# Fitting a nanobody to a helix of a HicB antitoxin

A helix that mixes small, nonpolar and charged side chains poses an awkward chemical problem. A binder has to cover a shallow hydrophobic surface while finding partners for any charges it shields from water. The site considered here, on the type II toxin-antitoxin system HicB family antitoxin of a Chloroflexota bacterium, was of this kind: a leucine, a glycine and several alanines, flanked by a glutamate toward one end and arginines toward the other.

Target sequence: MRYTIVLEPEEDEVGGYAVSVPALPGCFSQGRTVDEALAHIREAIALHVGALRRDGERFPPDVTPIVAAVEVEPAEPQPVDATLFVDLDADEVPAGSLPG

Starting nanobody (VHH) sequence: QVQLAETGGGLVQPGGARTLSCAASESIFKKFIMGWYRQAPGKPRELVAEISPLGVTLYGDSLKGRFTISRDNAANTVNLQMNNLAPEDTALYYCNALYFTDDEEYDYWGQGTQVTVSS

The predicted pose of the binder on its target:
């Protein structure tokens, strides 16, 4: 079986990575290196899946998060056509899937 | 063939603490997820805590941080520290060893040790 994981660098003095599994709420791990974090999250997933199996529960389907970026305007407005920030003045959101 | 030896059960007062221990062979201990389950009369068996060979842990939802699982690799034992015990924690506590791959599954259980919180 396969589950998508998300690694995030930790900001503390030790560093390392925190890992979560979007499909398995409460399934977390960490490691000092990427390789360690991956080894730990594989075991964390095994723990969660093993418990679900023992209880006769269904395995949750994988969840693939969408990663996106948005651009924000500075506090200084531009003199150009306002269509670039239609989301600011309209019910629809900005560029991307705004064809309406 | 696989033997899991639980110790540490008994009678305890409400608010008290107790440590359960489970000993396993080195070969089991190195490869298996070790854990504790409990079953109170009339209730289904429920997860208390599990610990992986690398020390990753998983706790049952109802424990709220009162219980801690740990492993002692030198002694090949898994320990469950139980704090602030209440009558609802009265149950038969089982040591469990689980190993599975895509092709194989091994699931071994101890005989259980009774913990009774007086009420």
């Amino acid at each position: 079986m396969r589950y998508t994981i998300v690694l995030e660098p930790e900001e503390d003095e030790v560093g390392g990575y925190a890992v979560s599994v979007p499909a398995l709420p409460g399934c977390f791990s960490q490691g000092r290196t990427v390789d360690e974090a991956l080894a730990h999250i594989r075991e964390a997933i095994a723990l969660h899946v093993g418990a679900l199996r023992r209880d006769g529960e269904r395995f949750p389907p994988d969840v693939t998060p969408i990663v996106a970026a948005v651009e924000v305007e500075p506090a200084e407005p531009q003199p150009v056509d306002a269509t670039l920030f239609v989301d600011l003045d309209a019910d629809e959101v900005p560029a991307g899937s705004l064809p309406g | 063939q696989v033997q899991l030896a639980e110790t540490g059960g008994g009678l305890v007062q409400p608010g008290g603490a107790r440590t359960l221990s489970c000993a396993a062979s080195e070969s089991i201990f190195k490869k298996f997820i070790m854990g504790w389950y409990r079953q109170a009369p009339g209730k289904p068996r429920e997860l208390v805590a599990e610990i992986s060979p690398l020390g990753v842990t998983l706790y049952g939802d109802s424990l709220k941080g009162r219980f801690t699982i740990s492993r002692d690799n030198a002694a090949n034992t898994v320990n469950l520290q139980m704090n602030n015990l209440a009558p609802e924690d009265t149950a038969l506590y089982y040591c469990n060893a689980l190993y599975f791959t895509d092709d194989e599954e091994y699931d071994y259980w101890g005989q259980g040790t009774q913990v009774t919180v007086s009420s």

All structures and binding outcomes were computed, and none was measured. Residues are numbered sequentially along each chain, not by an antibody scheme.

In the starting model, the binder's CDR2 lay against the target from A39 to H48, while binder I33 of CDR1 covered target A46 and L47. CDR3 and the framework met the stretch from target G50 to R54. Each mutant was made from, and compared with, the parent sequence, meaning the best design up to that point.

## CDR2 and the glutamate of the helix

The first edit was S52->G, and predicted binding improved greatly. Binder S52 had rested against target E43 and formed a hydrogen bond with it, whereas glycine only grazed target E43 and L47. In exchange, the backbone at binder G55 and V56 gained hydrogen bonds to the glutamate, joining the one from binder L54. Removing the side chain probably let the carboxylate settle among the loop's backbone amides, which are well suited to holding an anion. This mutant became the parent sequence.

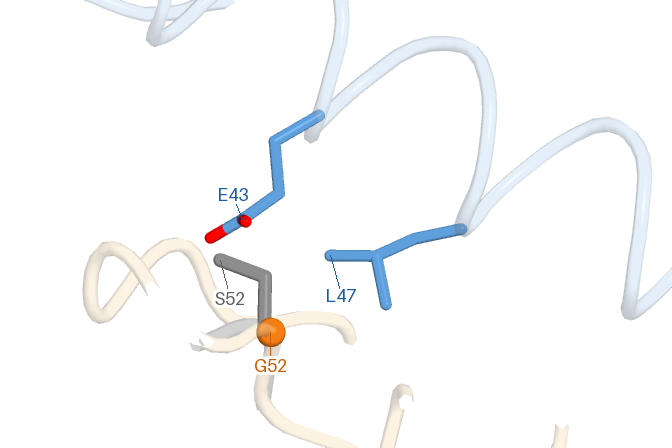
The S52->G edit beside target E43 and L47, with the old side chain in gray, the new one in orange and target residues in blue. Only one of the repeated predictions is pictured each time, with dashes for its possible hydrogen bonds; the text goes by what most predictions agree on, which may be fewer bonds.

G52->D gave what was likely a far poorer binder than the parent sequence. Glycine had sat close to target E43 and L47, but the aspartate mutant could not be placed reliably on the target. By inference, a carboxylate here would both crowd the glutamate and repel it.

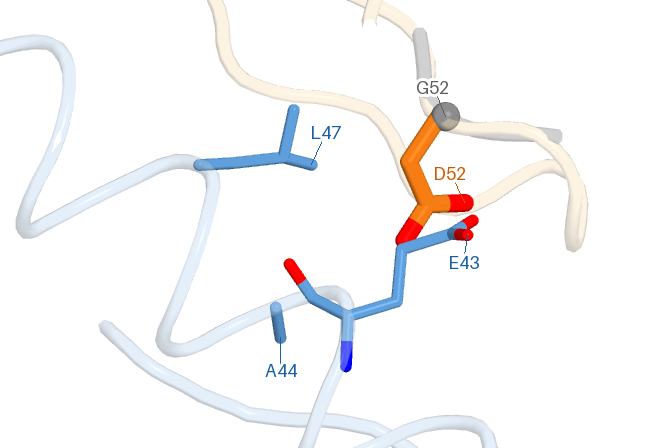
The G52->D mutant laid onto the pose of the parent sequence, with target E43, A44 and L47.

## Around the target's central glycine

Relative to the parent sequence, F100->W made the modelled interaction neither stronger nor weaker. In CDR3, binder F100 had covered target A46, V49 and G50. Tryptophan kept the valine contact and reached target M1, but left the alanine and glycine. The larger ring seemed to trade one patch for another, and phenylalanine was retained.

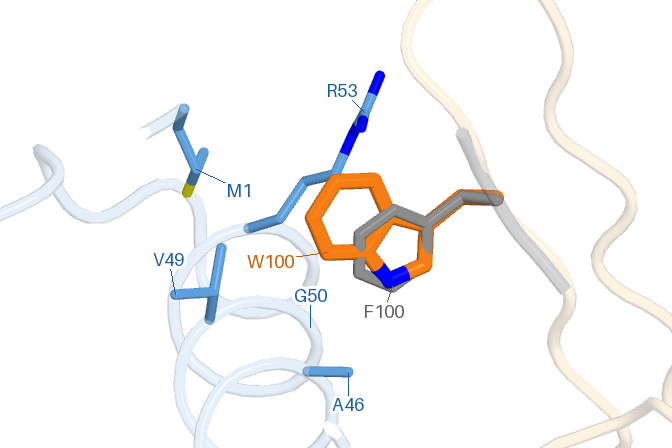
The F100->W edit with target M1, A46, V49, G50 and R53.

E50->K, when placed in the parent sequence, left predicted binding where it was. Binder E50, at the start of CDR2, had leaned on target L47, while lysine only brushed target L47, G50 and A51. Indifference to a charge reversal suggested that neither charge contributed much opposite this nonpolar patch. The edit was not kept.

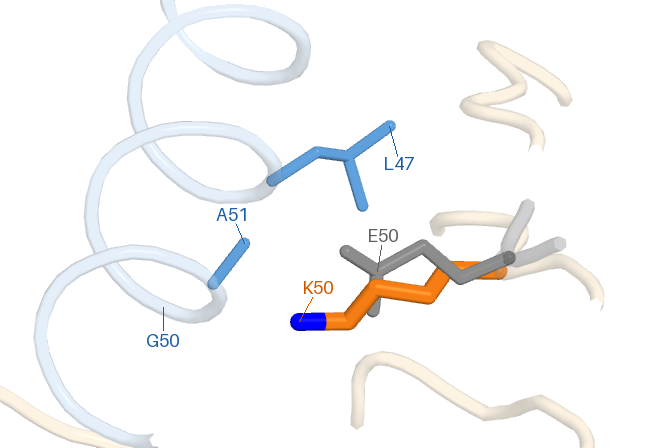
The E50->K edit with target L47, G50 and A51.

After L98->S, the binder was expected to hold the target about as tightly as the parent sequence did. This CDR3 leucine had made glancing contact with target G50 and R54, and serine kept only a faint touch on the arginine. Nearby, binder F100 shifted from target A46 and V49 to target R53. The leucine apparently had little to lose, though it stayed in the parent sequence.

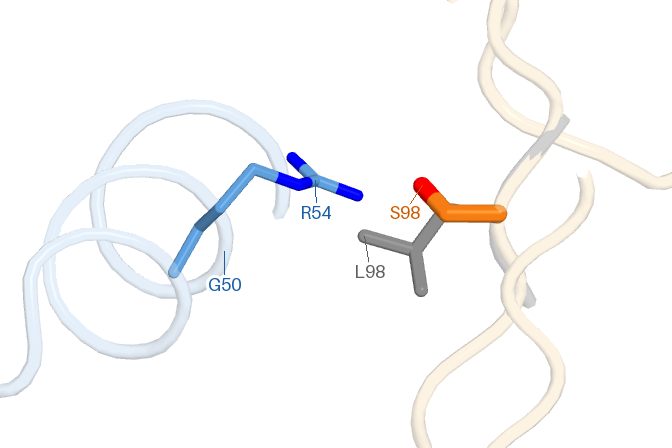
The L98->S edit with target G50 and R54.

At the same position came L98->F, and predicted binding held steady. Phenylalanine lay against target G50 and R54 more fully than leucine had, and binder E50 gained a salt bridge to that arginine. The contacts did not explain why these additions brought no benefit, and the edit was set aside.

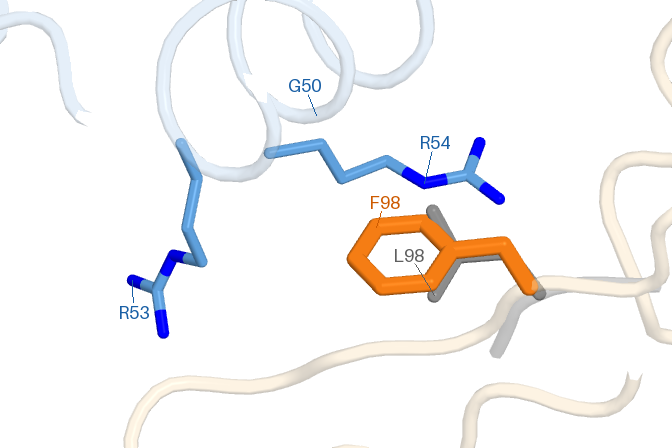
The L98->F edit with target G50, R53 and R54.

## The CDR2 loop and its base

P53->R yielded what was likely a poorer binder than the parent sequence. Binder P53 had scarcely met target E43, and the arginine replacing it formed a backbone hydrogen bond to that residue, so the contacts alone did not account for the loss. Proline restricts the backbone and may have helped hold the loop in shape before binding. It was retained.

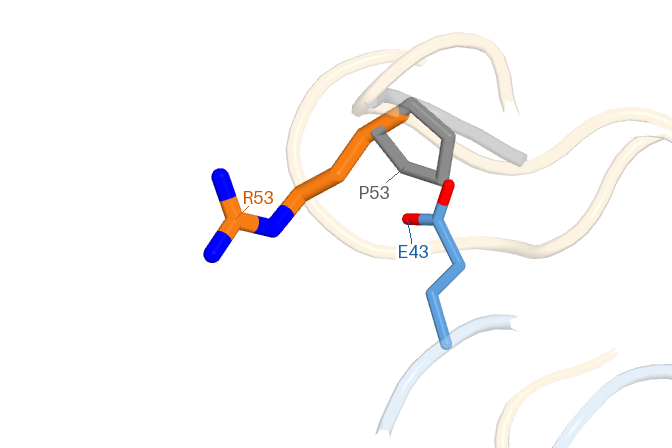
The P53->R edit with target E43.

Compared with the parent sequence, G52->L made the computed interaction much weaker. No dependable bound arrangement emerged, so no new contacts could be assigned. Since leucine is uncharged, the result suggested that bulk alone could disrupt the close approach of binder G52 to target E43. Glycine stayed.

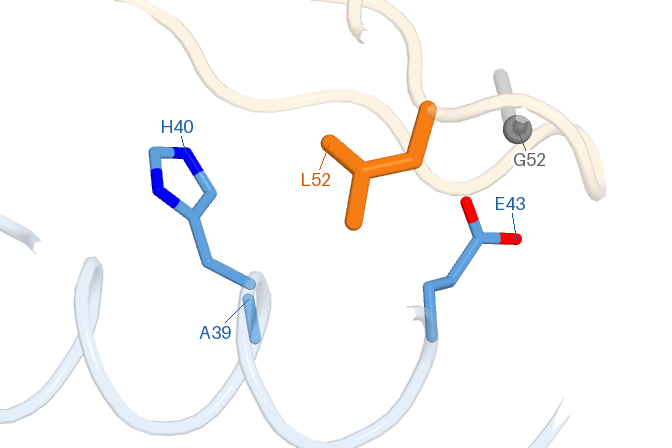
The G52->L edit with target A39, H40 and E43.

E50->Y, introduced into the parent sequence, shifted predicted binding favorably. Where glutamate had leaned on target L47, tyrosine lay against target A51, and binder Y37 of the framework lost its hydrogen bond to target R54. An aromatic ring plausibly covered the small, nonpolar alanine better than glutamate or lysine could, enough to outweigh that loss. The parent sequence now carried S52->G + E50->Y.

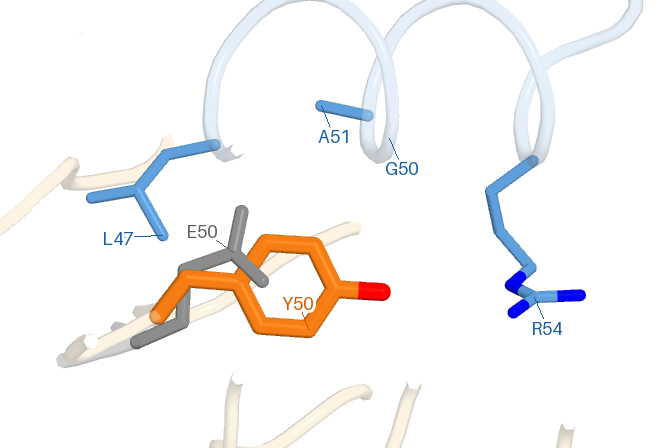
The E50->Y edit with target L47, G50, A51 and R54.

## Loop contacts with the amino terminus and the glutamate

After D102->Y, the binder was predicted to hold the target more loosely than the parent sequence did. Binder D102 in CDR3 had formed a hydrogen bond to the backbone of target M1, whereas tyrosine found no lasting contact. The cost could have come from the lost bond, the lost charge or the added ring, which this mutant alone could not separate. It was discarded.

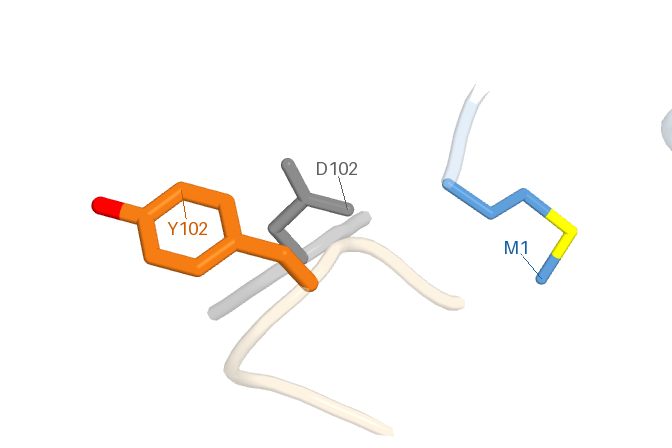
The D102->Y edit with target M1.

The reversion G52->S followed, and predicted binding worsened sharply. Serine recovered its hydrogen bond and packing with target E43, and binder Y50 gained contact with target L47, but the backbone bonds from binder G55 and V56 to the glutamate disappeared. This supported the inference that the loop's backbone was a better partner for the carboxylate than a serine hydroxyl. The parent sequence kept glycine.

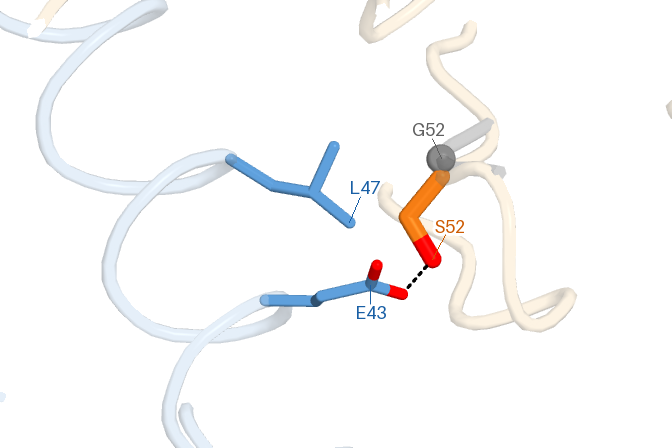
The G52->S edit with target E43 and L47.

L54->P produced what was likely a much poorer binder than the parent sequence. Binder L54 had rested on target A39, H40 and E43 and made a backbone hydrogen bond to the glutamate; the mutant had no trustworthy placement. Proline lacks an amide hydrogen and cannot match leucine's reach, so it probably undermined both roles and may also have distorted the turn. The edit was dropped.

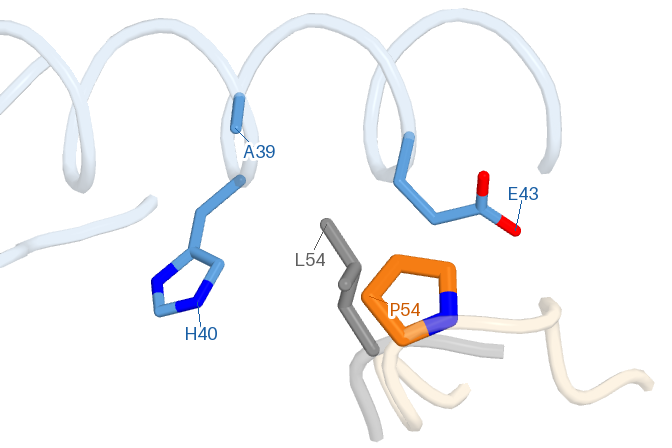
The L54->P edit with target A39, H40 and E43.

Against the parent sequence, D102->E made the modelled interaction neither stronger nor weaker. Like tyrosine, glutamate gave up the hydrogen bond to target M1 and formed no stable replacement. That bond therefore seemed dispensable, and the earlier loss with tyrosine more plausibly reflected the missing negative charge or the aromatic bulk. Aspartate was retained.

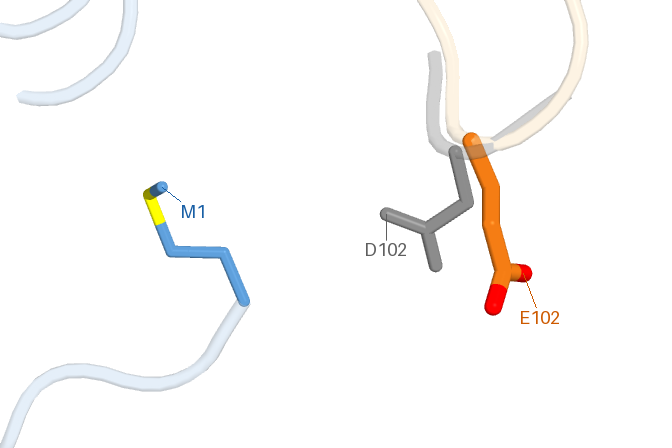
The D102->E edit with target M1.

G52->Y, when placed in the parent sequence, shifted predicted binding very unfavorably. As with aspartate and leucine, the binder's position on the helix became uncertain. The space that glycine left beside target E43 and L47 had seemed too tight even for serine, and presumably could not take a ring. The edit was not adopted.

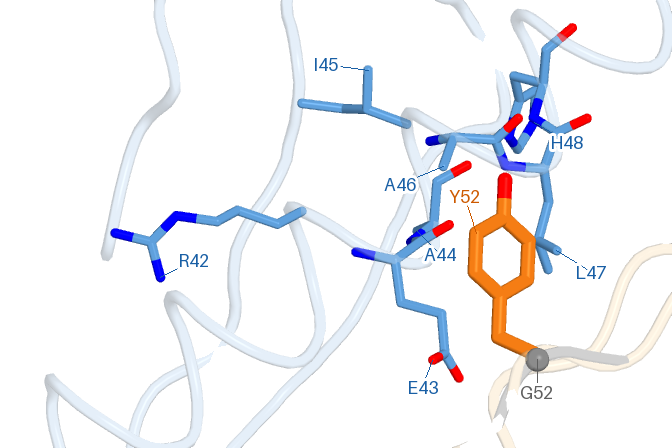
The G52->Y mutant laid onto the pose of the parent sequence, with target residues R42 through H48.

## The base of CDR3 and the target's arginines

After N96->W, the binder was expected to grip the target far more loosely than the parent sequence did. Binder N96, hydrogen-bonded to target R54 in the starting model, only skimmed it in the parent sequence. Tryptophan pressed against the arginine, and binder Y50 gained contact with target L47, but the salt bridge from binder D107 to target R54 was lost. The indole probably displaced a charge pairing that extra packing could not replace. Asparagine stayed.

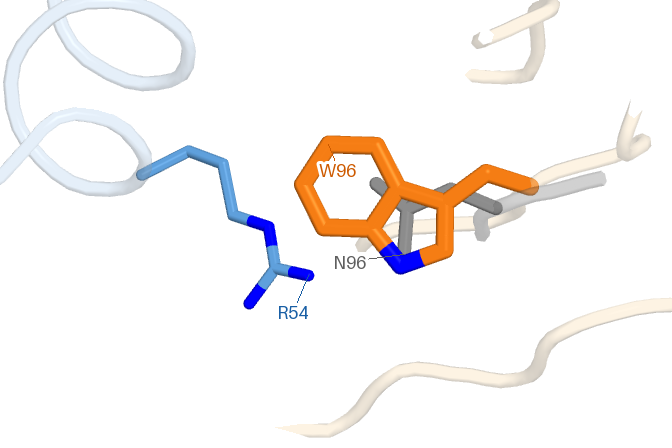
The N96->W edit with target R54.

The next edit was L98->Y, and predicted binding was essentially unchanged. Binder L98 by now rested on target G50, and tyrosine covered target R54 as well. Binder Y50 also reached that arginine, while binder F100 exchanged target A46 for target R53. With serine and phenylalanine similarly neutral, position 98 appeared to tolerate varied side chains without rewarding them. Leucine was kept.

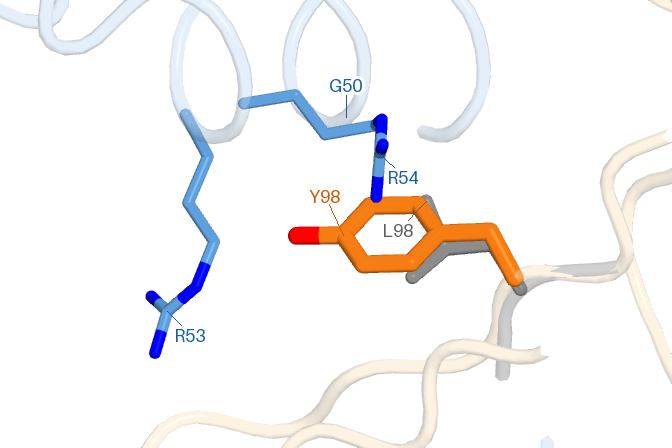
The L98->Y edit, with the earlier binder laid onto the mutant's pose, beside target G50, R53 and R54.

## The interface as a whole

The best design overall carried S52->G + E50->Y. It was predicted to bind far better than the starting nanobody, although confidence in its modelled interface was only moderate.

Final sequence: QVQLAETGGGLVQPGGARTLSCAASESIFKKFIMGWYRQAPGKPRELVAYIGPLGVTLYGDSLKGRFTISRDNAANTVNLQMNNLAPEDTALYYCNALYFTDDEEYDYWGQGTQVTVSS

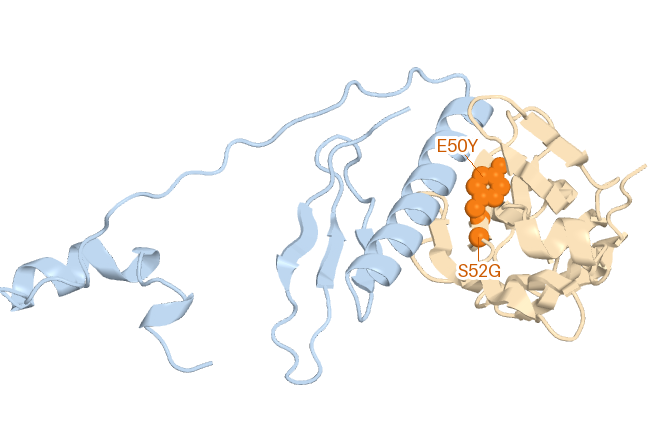
The whole final complex, with the target in pale blue, the binder in pale orange and the side chains that differ from the start as orange spheres.

Above all, the predictions favored a binder that received target E43 with the backbone of positions 54 to 56, with glycine at 52 to leave room and proline retained at 53. Nonpolar side chains at binder I33, L54, V56, L58 and F100 covered the helix, and tyrosine was preferred to either charge tried at position 50, opposite target A51. Acidic binder residues E105 and D107 paired with target R53 and R54, respectively, and binder Y37 and W109 lay against the latter. Several of these positions were never edited, so their roles rested on modelled contacts alone.

Binder position 98 was permissive, 100 accepted either phenylalanine or tryptophan, and 102 accepted either acidic residue. The predictions disfavored every side chain tried at binder position 52, arginine at 53, proline at 54, tryptophan at 96 and tyrosine at 102. On this helix, they favored preserving the polar partners of target E43 and R54 over adding contact at their expense.